# Antibody Fv design against a putative secreted Zn-dependent protease

The target is a putative secreted Zn-dependent protease from the Rhizobium/Agrobacterium group.

Target sequence (residues cited without a prefix): MRSFRRSPRVPVLKSATTLTILLALTAPLAAQPVVTKTYSYFSIGGKTAEDLDAELERRGPLTRHTGARHPGATEIKFGGEVSYVERGGRCSIGAVKVTVRTHIILPRWRNRGAASGTLASIWDALSADIKRHEERHAEIARTHARTLEARLLAIRPARDCDILEKRVGEISREAIDSHDREQVRFDAVESKNFDSRIMRVLKNRGVSAQ

Starting Fv (H: for heavy and L: for light, each chain numbered sequentially): VH: QVQLLESGAELARPGASVKLSCKASGYSFLGNTIQWVRQRPGQGLEWIGAINLNNGDTRYSQKFKGKATLTADTSSSTASMQLSSLASEDSAVYYCARGIFFFFYWGQGTSVTVSS VL: DIQMTQSPSSLSASLGGKVTITCKANQDIGNQLAWYQHKPGKGPRLLIYYTELLASGISSRFSGSGSGRDYSFSISNLEPEDAATYYCLQDYSDPLTFGGGTKLEIK

Predicted complex (target, then binder):
Amino acid sequence: MRSFRRSPRVPVLKSATTLTILLALTAPLAAQPVVTKTYSYFSIGGKTAEDLDAELERRGPLTRHTGARHPGATEIKFGGEVSYVERGGRCSIGAVKVTVRTHIILPRWRNRGAASGTLASIWDALSADIKRHEERHAEIARTHARTLEARLLAIRPARDCDILEKRVGEISREAIDSHDREQVRFDAVESKNFDSRIMRVLKNRGVSAQ
Amino acid sequence: QVQLLESGAELARPGASVKLSCKASGYSFLGNTIQWVRQRPGQGLEWIGAINLNNGDTRYSQKFKGKATLTADTSSSTASMQLSSLASEDSAVYYCARGIFFFFYWGQGTSVTVSS
Amino acid sequence: DIQMTQSPSSLSASLGGKVTITCKANQDIGNQLAWYQHKPGKGPRLLIYYTELLASGISSRFSGSGSGRDYSFSISNLEPEDAATYYCLQDYSDPLTFGGGTKLEIK
Repeated sequence: MRSFRRSPRVPVLKSATTLTILLALTAPLAAQPVVTKTYSYFSIGGKTAEDLDAELERRGPLTRHTGARHPGATEIKFGGEVSYVERGGRCSIGAVKVTVRTHIILPRWRNRGAASGTLASIWDALSADIKRHEERHAEIARTHARTLEARLLAIRPARDCDILEKRVGEISREAIDSHDREQVRFDAVESKNFDSRIMRVLKNRGVSAQ
Repeated sequence: QVQLLESGAELARPGASVKLSCKASGYSFLGNTIQWVRQRPGQGLEWIGAINLNNGDTRYSQKFKGKATLTADTSSSTASMQLSSLASEDSAVYYCARGIFFFFYWGQGTSVTVSS
Repeated sequence: DIQMTQSPSSLSASLGGKVTITCKANQDIGNQLAWYQHKPGKGPRLLIYYTELLASGISSRFSGSGSGRDYSFSISNLEPEDAATYYCLQDYSDPLTFGGGTKLEIK
């Protein structure tokens, strides 16, 4: 399961009068979400297809969602900063900065360089599918981050900054919940299609000894 | 570690039906397709059909259409095969195996005996 | 349907010897062939897949080769536990089909 940070818990600049004026003058300067993507690898051994199967099950990342090990993982962390502008007894959204950090964990087979042509092709098909799957998790997170940022920027002014802060919290929780549901749906579809997808990739690679 | 666990031996009368089960454990990149194979006394191995544990898609040998019905319970990772209208020629050992290509993991076999 | 003709149907050989079993398909199966060992009271065991790849835990005394329609399986330095029935399987197209089997006895 990917880790989320809850709604932004950012410093609100309380020296409001000077900062308020600057933010009002910079309207259409909304930034796109800050996205970072990093990779790490877990090492697996083995010399046979069954060995690889067992090594992935034994050494793969453990997820909170299933409590089981998987052949890869994508850790996702949402964050952000929201500033508020208080002027004339009204509060409005100032700057919004949403962040999403994704960390993709992939297998690396120690013996790949020494593997036979057929087994190497089977591994290359599997590892490419694992990478594609985990990259898709990251893309889903990025899309939801962009949506969250747009929603936060669209919040209308209120009489009190406490009202806006509560609304920011509600929208952020809703966005994270929506993200989590899409991630679960994606994994369900991928699981249903795994066998046919892998067979198609193997056919396309022309898996044969000669 | 147990990969495939088949149900116990069956003794049935002609015309009856039996349902055999095969419980798969663990995730495998070798796929989630359960293959069914039989061996009649003194004969070789015959492929019956296959079922995908995740989506329920089935494939059948033409010989076994109408005889065998494959089902899957995705929540318990269990494949089942119902053999209908049993006759003496259905007496055999029935195996489940796992793999989308080549049968890497096999169950222990379930004996079905049809006698009057 | 792909027919797999396995030869011989039975075979007797001495400890320490070598045996070879063949399977011939009635069409090209693109090296998509496996070999299984089957002993009474047990499930079959995968020995070789994709014509020549050894399955996990299988001795290098077992080997496979072939292409197109013609495939061979050999056991060298025969041991008493090699007594079994051996089957080839094509996985090229449905219906999946086995060879008729070869019963190996060790004298």

All structures and binding outcomes here come from prediction, and none has been measured.

Design 1. H:I100->Q, in CDR-H3, is predicted to bind worse than its parent, the starting Fv. The isoleucine lies against D195, I198 and M199 on a target helix. With glutamine there is no reliable pose, so new contacts cannot be assigned. A polar amide is probably a poor partner for the nonpolar side chains of I198 and M199.

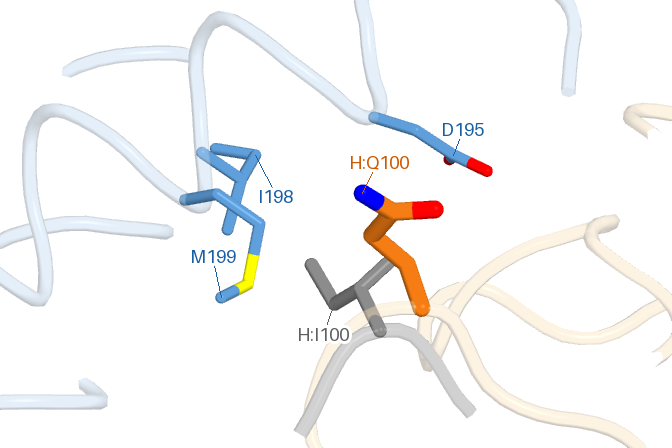
H:I100->Q beside D195, I198 and M199, with the old side chain in gray, the new one in orange and target residues in blue. Throughout, dashed lines are the polar contacts of just the one model drawn; the description keeps to bonds found in a majority of the models.

Design 2. H:T33->D, in CDR-H1, is expected to reduce affinity sharply. The threonine hydrogen-bonds to D195 through both its backbone and its side chain. The mutant cannot be placed on the target with confidence. A likely cause is that a hydroxyl able to donate a hydrogen bond gives way to a carboxylate that repels D195.

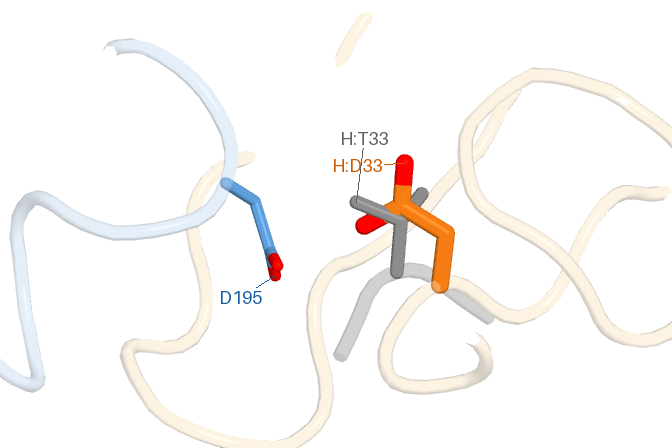
H:T33->D next to target residue D195.

Design 3. H:S28->H, in CDR-H1, is predicted to be neutral. Histidine keeps the serine's hydrogen bond to D53 and also rests against that residue. The Fv shifts: H:Y27 trades P71 for E57, H:I100 reaches F194 and L:E52 bonds to T118, while H:N32 and H:T33 lose their backbone hydrogen bonds to D195. Gains and losses seem to cancel, and the parent stays.

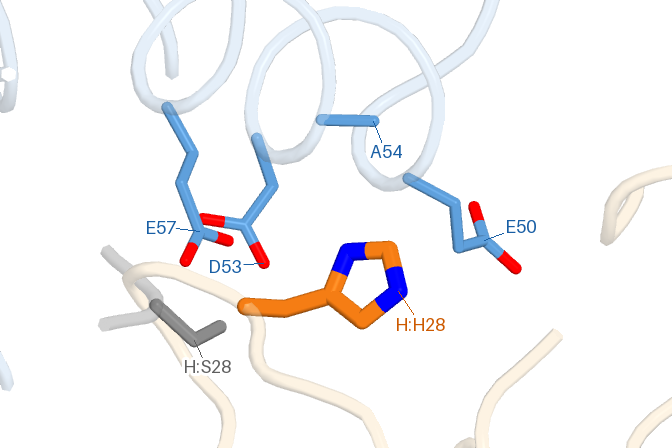
H:S28->H with E50, D53, A54 and E57.

Design 4. H:F29->Y, in CDR-H1, is predicted to bind much better and becomes the parent. The phenylalanine contacts D53, L56 and L126. Tyrosine keeps the backbone hydrogen bond to D53 and the contact with L56, and its ring now meets P71, I130 and F194. As the pose adjusts, H:L30 takes over L126 and forms its own backbone bond to D53, and H:N55 bonds to the S191 backbone. H:Y27 leaves P71, and the backbone bonds from H:N32 and H:T33 to D195 are lost. No hydrogen bond is evident for the added hydroxyl, so the gain may come from seating the loop more fully in this hydrophobic patch.

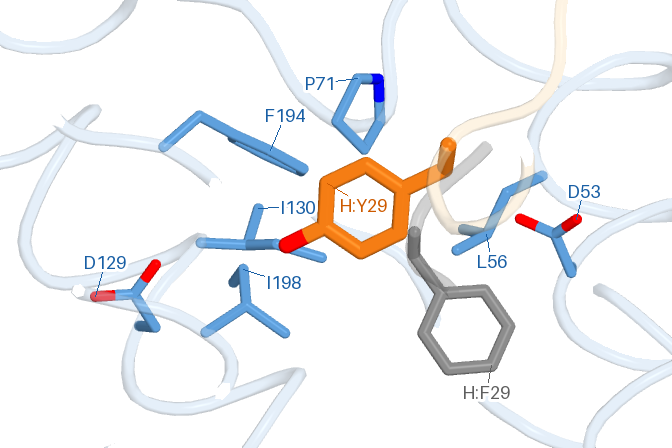
H:F29->Y among D53, L56, P71, D129, I130 and F194.

Design 5. H:L30->T, in CDR-H1, is inferior by the score. Threonine retains the backbone hydrogen bond to D53 and adds one from its side chain, but gives up the leucine's packing against D53 and L126. In the shifted pose H:F101 picks up I198 and M199, and H:F102 leaves A49. The extra polar bond apparently does not pay for the lost hydrophobic contact.

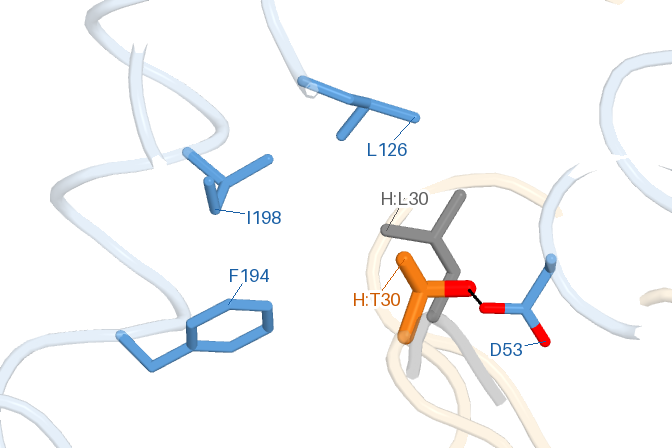
H:L30->T with D53, L126, F194 and I198.

Design 6. L:L54->V, in CDR-L2, is expected to leave affinity about the same and is not kept. Leucine and valine both merely graze T48. Elsewhere H:N55 gains contact with S191 and H:F102 loses A49. A conservative change at the rim probably has little to disturb.

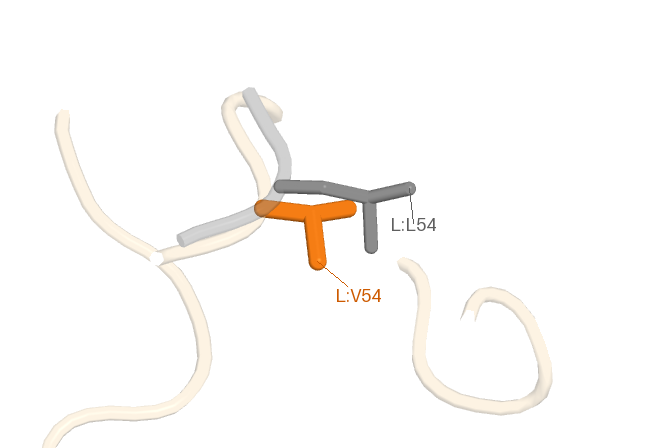
L:L54->V, with no target residue close enough to be drawn.

Design 7. For L:Q32->D, in CDR-L1, the prediction is strongly deleterious. The glutamine only brushes L202 and K203, whereas aspartate forms a salt bridge with R205. In the heavy chain, H:Y105 loses its hydrogen bond and packing with E50. The contacts do not readily explain so large a drop, although a charge beside nonpolar L202 may cost more in desolvation than the salt bridge returns.

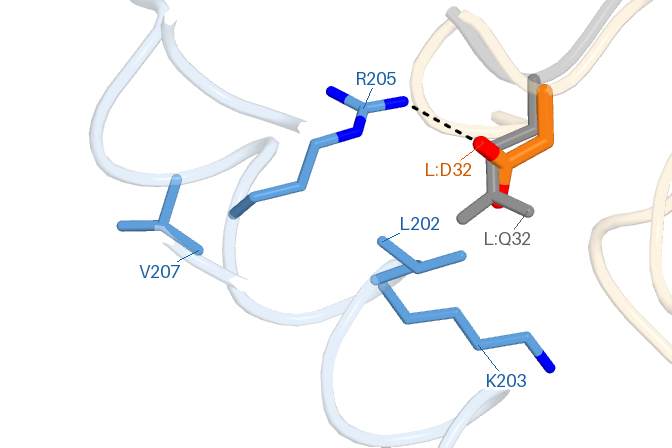
L:Q32->D near L202, K203, R205 and V207.

Design 8. H:Y105->F, in CDR-H3, comes out level with the parent by the score and is not carried forward. The tyrosine hydrogen-bonds to E50 and lies against it, while phenylalanine has no lasting contact with the target. Meanwhile the L:S56 backbone bonds to E50 and H:D57 meets K192. The tyrosine's interaction looks replaceable, perhaps because E50 finds another partner.

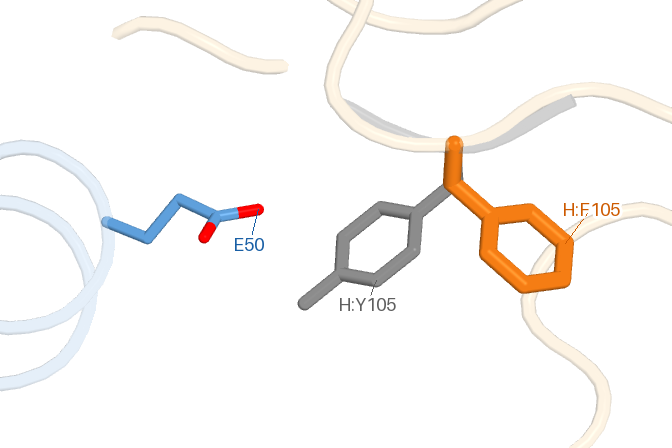
H:Y105->F beside target residue E50.

Design 9. With H:S28->I, predicted binding is essentially unchanged, so the serine stays. Its hydrogen bond to D53 is exchanged for isoleucine packing against L56, E57, R69, H70 and P71, and neighboring H:Y27 gains E50, D53 and A54. The broader contact brings no net benefit. Together with design 3, this suggests a position that accepts quite different side chains.

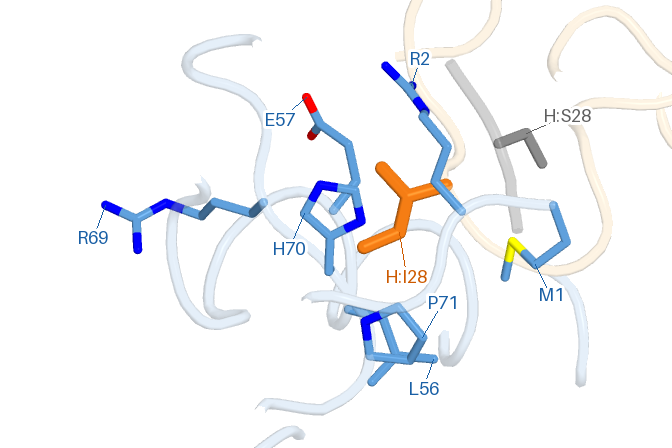
H:S28->I with L56, E57, R69, H70 and P71.

Design 10. H:F104->M, in CDR-H3, is predicted to bind far worse. The phenylalanine ring rests on E50, and methionine makes no steady contact in its place. The pose changes, bringing H:F103 onto E50 and H:F102 onto M199 and L202. H:I100 loses F194 and I198, and H:N55 loses its bond to the S191 backbone. The rigid ring may hold CDR-H3 in register in a way that a flexible chain cannot.

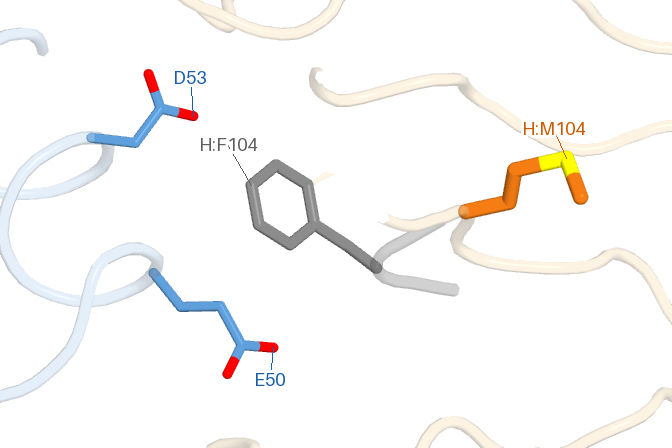
H:F104->M near E50 and D53.

Design 11. H:I100->H is far inferior by the score. In this parent the isoleucine covers F194, D195, I198 and M199. Histidine adds a hydrogen bond to the D195 backbone and keeps the other contacts except F194. H:F101 gains I198, but H:N55 loses its bond to S191 and H:F102 loses A49. As with glutamine in design 1, a polar side chain seems ill suited to this largely hydrophobic helix face, even when it finds a bonding partner.

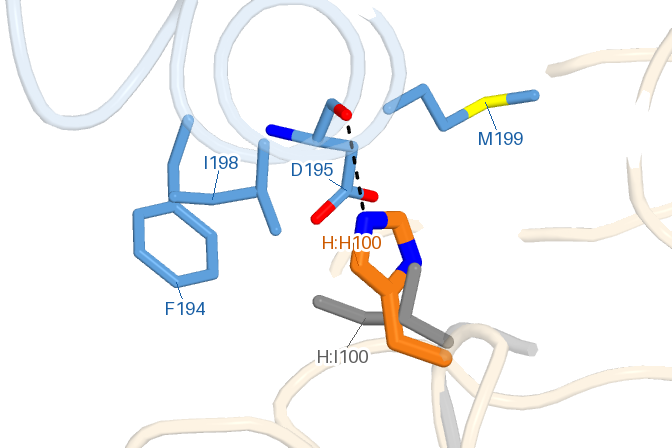
H:I100->H against F194, D195, I198 and M199.

Design 12. L:N31->G, in CDR-L1, is predicted to have a neutral effect and is not adopted. It removes the asparagine's hydrogen bond to Q210, and glycine makes no stable contact. H:Y105 also releases E50, which bonds to the L:S56 backbone instead. Q210 is the last residue of the target sequence and may be too mobile or exposed for a bond to it to be worth much.

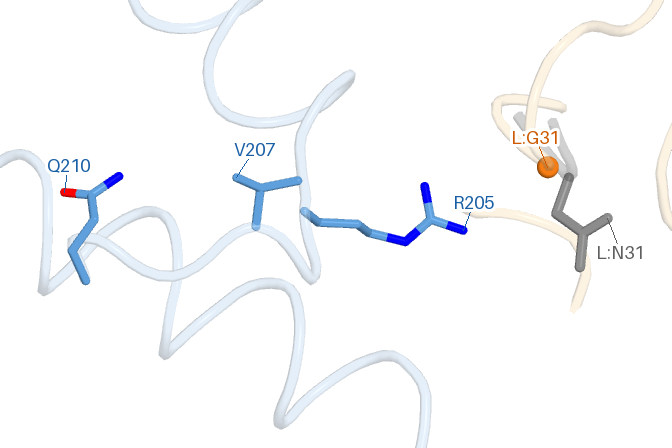
L:N31->G with R205, V207 and Q210.

Design 13. A large loss of affinity is expected from L:L53->R, in CDR-L2. The leucine sits against T118 and L119, and arginine keeps only T118. The Fv shifts and H:F103 gains A49, but H:Y29 loses I130, H:I100 loses I198 and H:N55 loses its bond to S191. A long, charged side chain probably fits this small uncharged patch poorly, and the disturbance reaches the heavy chain.

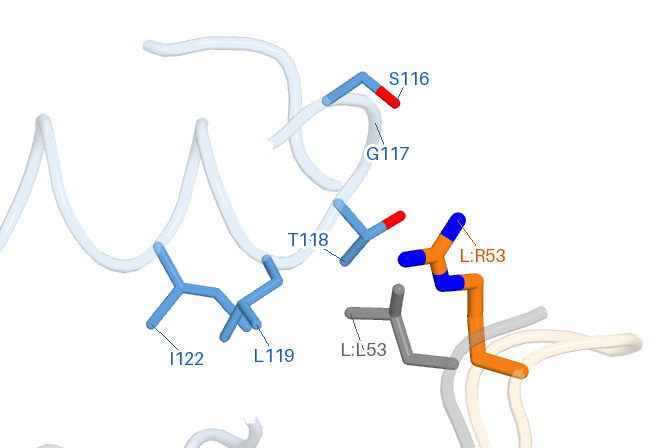
L:L53->R near S116, T118, L119 and I122.

Design 14. L:L53->N is also predicted to be highly deleterious. Asparagine is close to leucine in size, yet it makes only glancing contact with T118 and L119, and adjacent L:E52 loses its hydrogen bond to T118. This suggests that the position needs nonpolar surface as well as a suitable size.

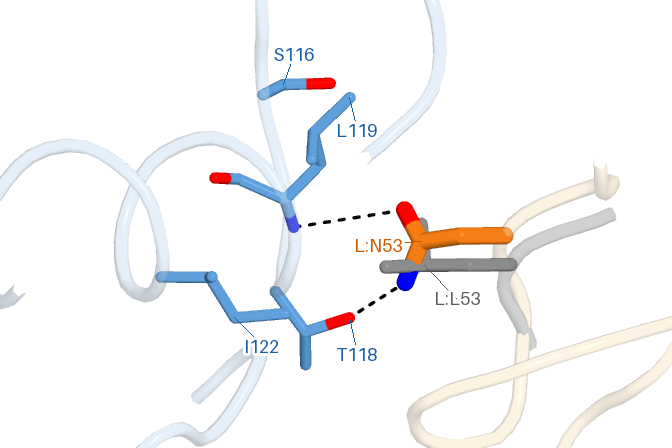
L:L53->N near S116, T118, L119 and I122.

Design 15. H:F104->I is predicted to bind worse than the parent. Isoleucine preserves the contact with E50, but its CDR-H3 neighbors let go: H:F102 loses A49 and H:Y105 loses E50, while the L:S56 backbone gains a bond to E50. The penalty is smaller than with methionine, consistent with the retained contact. Neither side chain matches phenylalanine, which points to a role for the aromatic ring in supporting the loop.

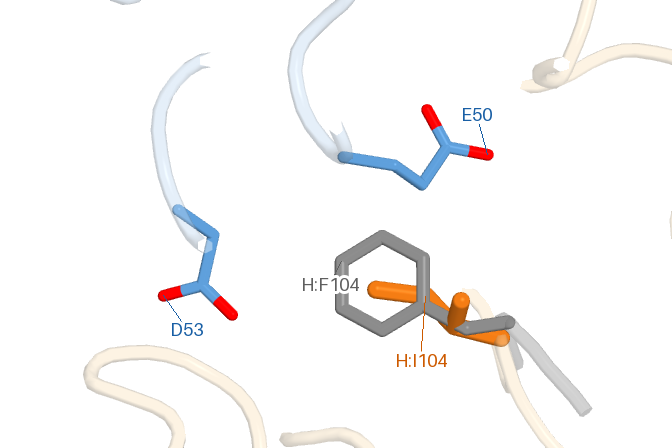
H:F104->I near E50 and D53.

Design 16. L:Q32->F is expected to enhance affinity, and this design becomes the parent. Where glutamine hardly reaches L202 and K203, phenylalanine packs against both and against M199. H:F101 also gains contact with M199. The ring plausibly extends the hydrophobic cover of this helix, using the aliphatic part of K203 as well. That reading also fits the poor prediction for aspartate in design 7.

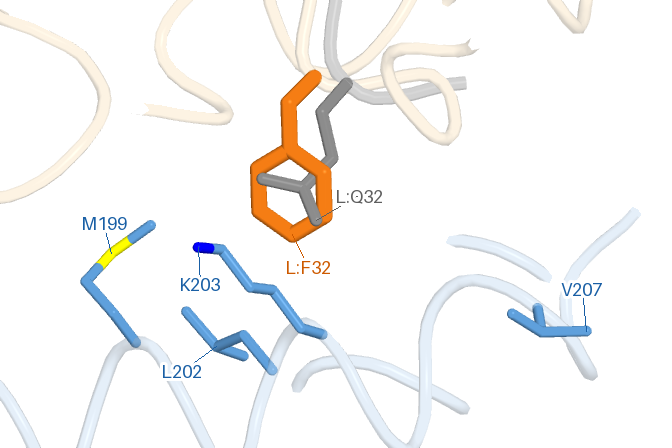
L:Q32->F against M199, L202, K203 and V207.

Design 17. By the score, L:L53->A is inferior to the new parent. Alanine still touches T118 but no longer reaches L119. In addition, L:Y50 loses I122, L:S56 loses its hydrogen bond to D51 and H:I100 loses contact with D195. The drop is milder than with arginine or asparagine, though measured against a different parent in the same predictions. A small nonpolar residue may simply underfill the site without adding the cost of a polar group.

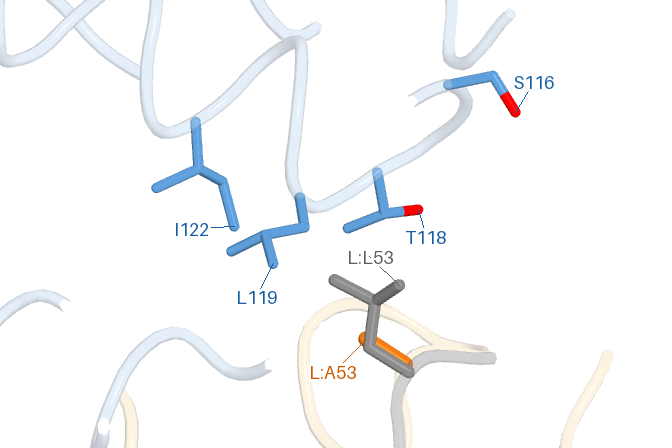
L:L53->A near S116, T118, L119 and I122.

The best design overall is design 16, which carries H:F29->Y/L:Q32->F. It is predicted to bind much better than the starting Fv, and its modelled interface is of moderate confidence.

Final sequence: VH: QVQLLESGAELARPGASVKLSCKASGYSYLGNTIQWVRQRPGQGLEWIGAINLNNGDTRYSQKFKGKATLTADTSSSTASMQLSSLASEDSAVYYCARGIFFFFYWGQGTSVTVSS VL: DIQMTQSPSSLSASLGGKVTITCKANQDIGNFLAWYQHKPGKGPRLLIYYTELLASGISSRFSGSGSGRDYSFSISNLEPEDAATYYCLQDYSDPLTFGGGTKLEIK

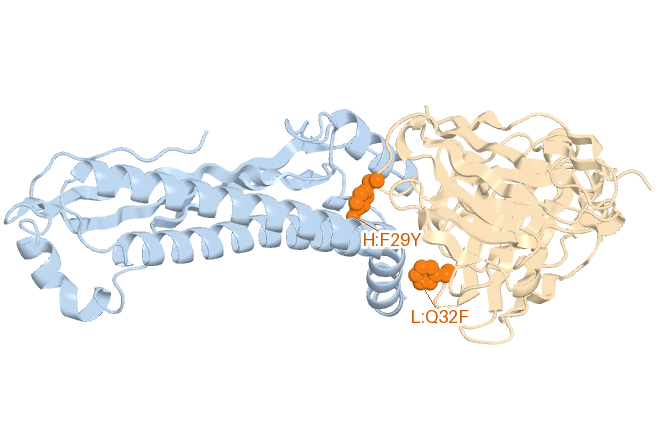
The final complex, with the target in pale blue, the Fv in pale orange and the mutated side chains H:Y29 and L:F32 as orange spheres.

Against this target, the predictions favor well-fitted aromatic and aliphatic side chains on the hydrophobic helix faces. In CDR-H1, that means tyrosine at H:29 against L56, P71, I130 and F194, and leucine at H:30 against L126, with both backbones bonded to D53. The helix from F194 to K203 is best served by isoleucine at H:100 and phenylalanine at L:32, alongside H:F101, which is not varied here. H:104 favors phenylalanine over A49 and E50, and L:53 favors a full-sized nonpolar residue such as leucine on T118 and L119. At H:33, a neutral hydrogen-bond donor appears to suit D195.

H:28, H:105, L:31 and L:54 tolerate the substitutions tried but show no predicted gain from them. The predictions argue against acidic residues at H:33 and L:32, polar or charged residues at H:30, H:100 and L:53, shrinking L:53, and removing the ring at H:104. In these models, a new hydrogen bond or salt bridge does not make up for a poor match to the target's nonpolar surface.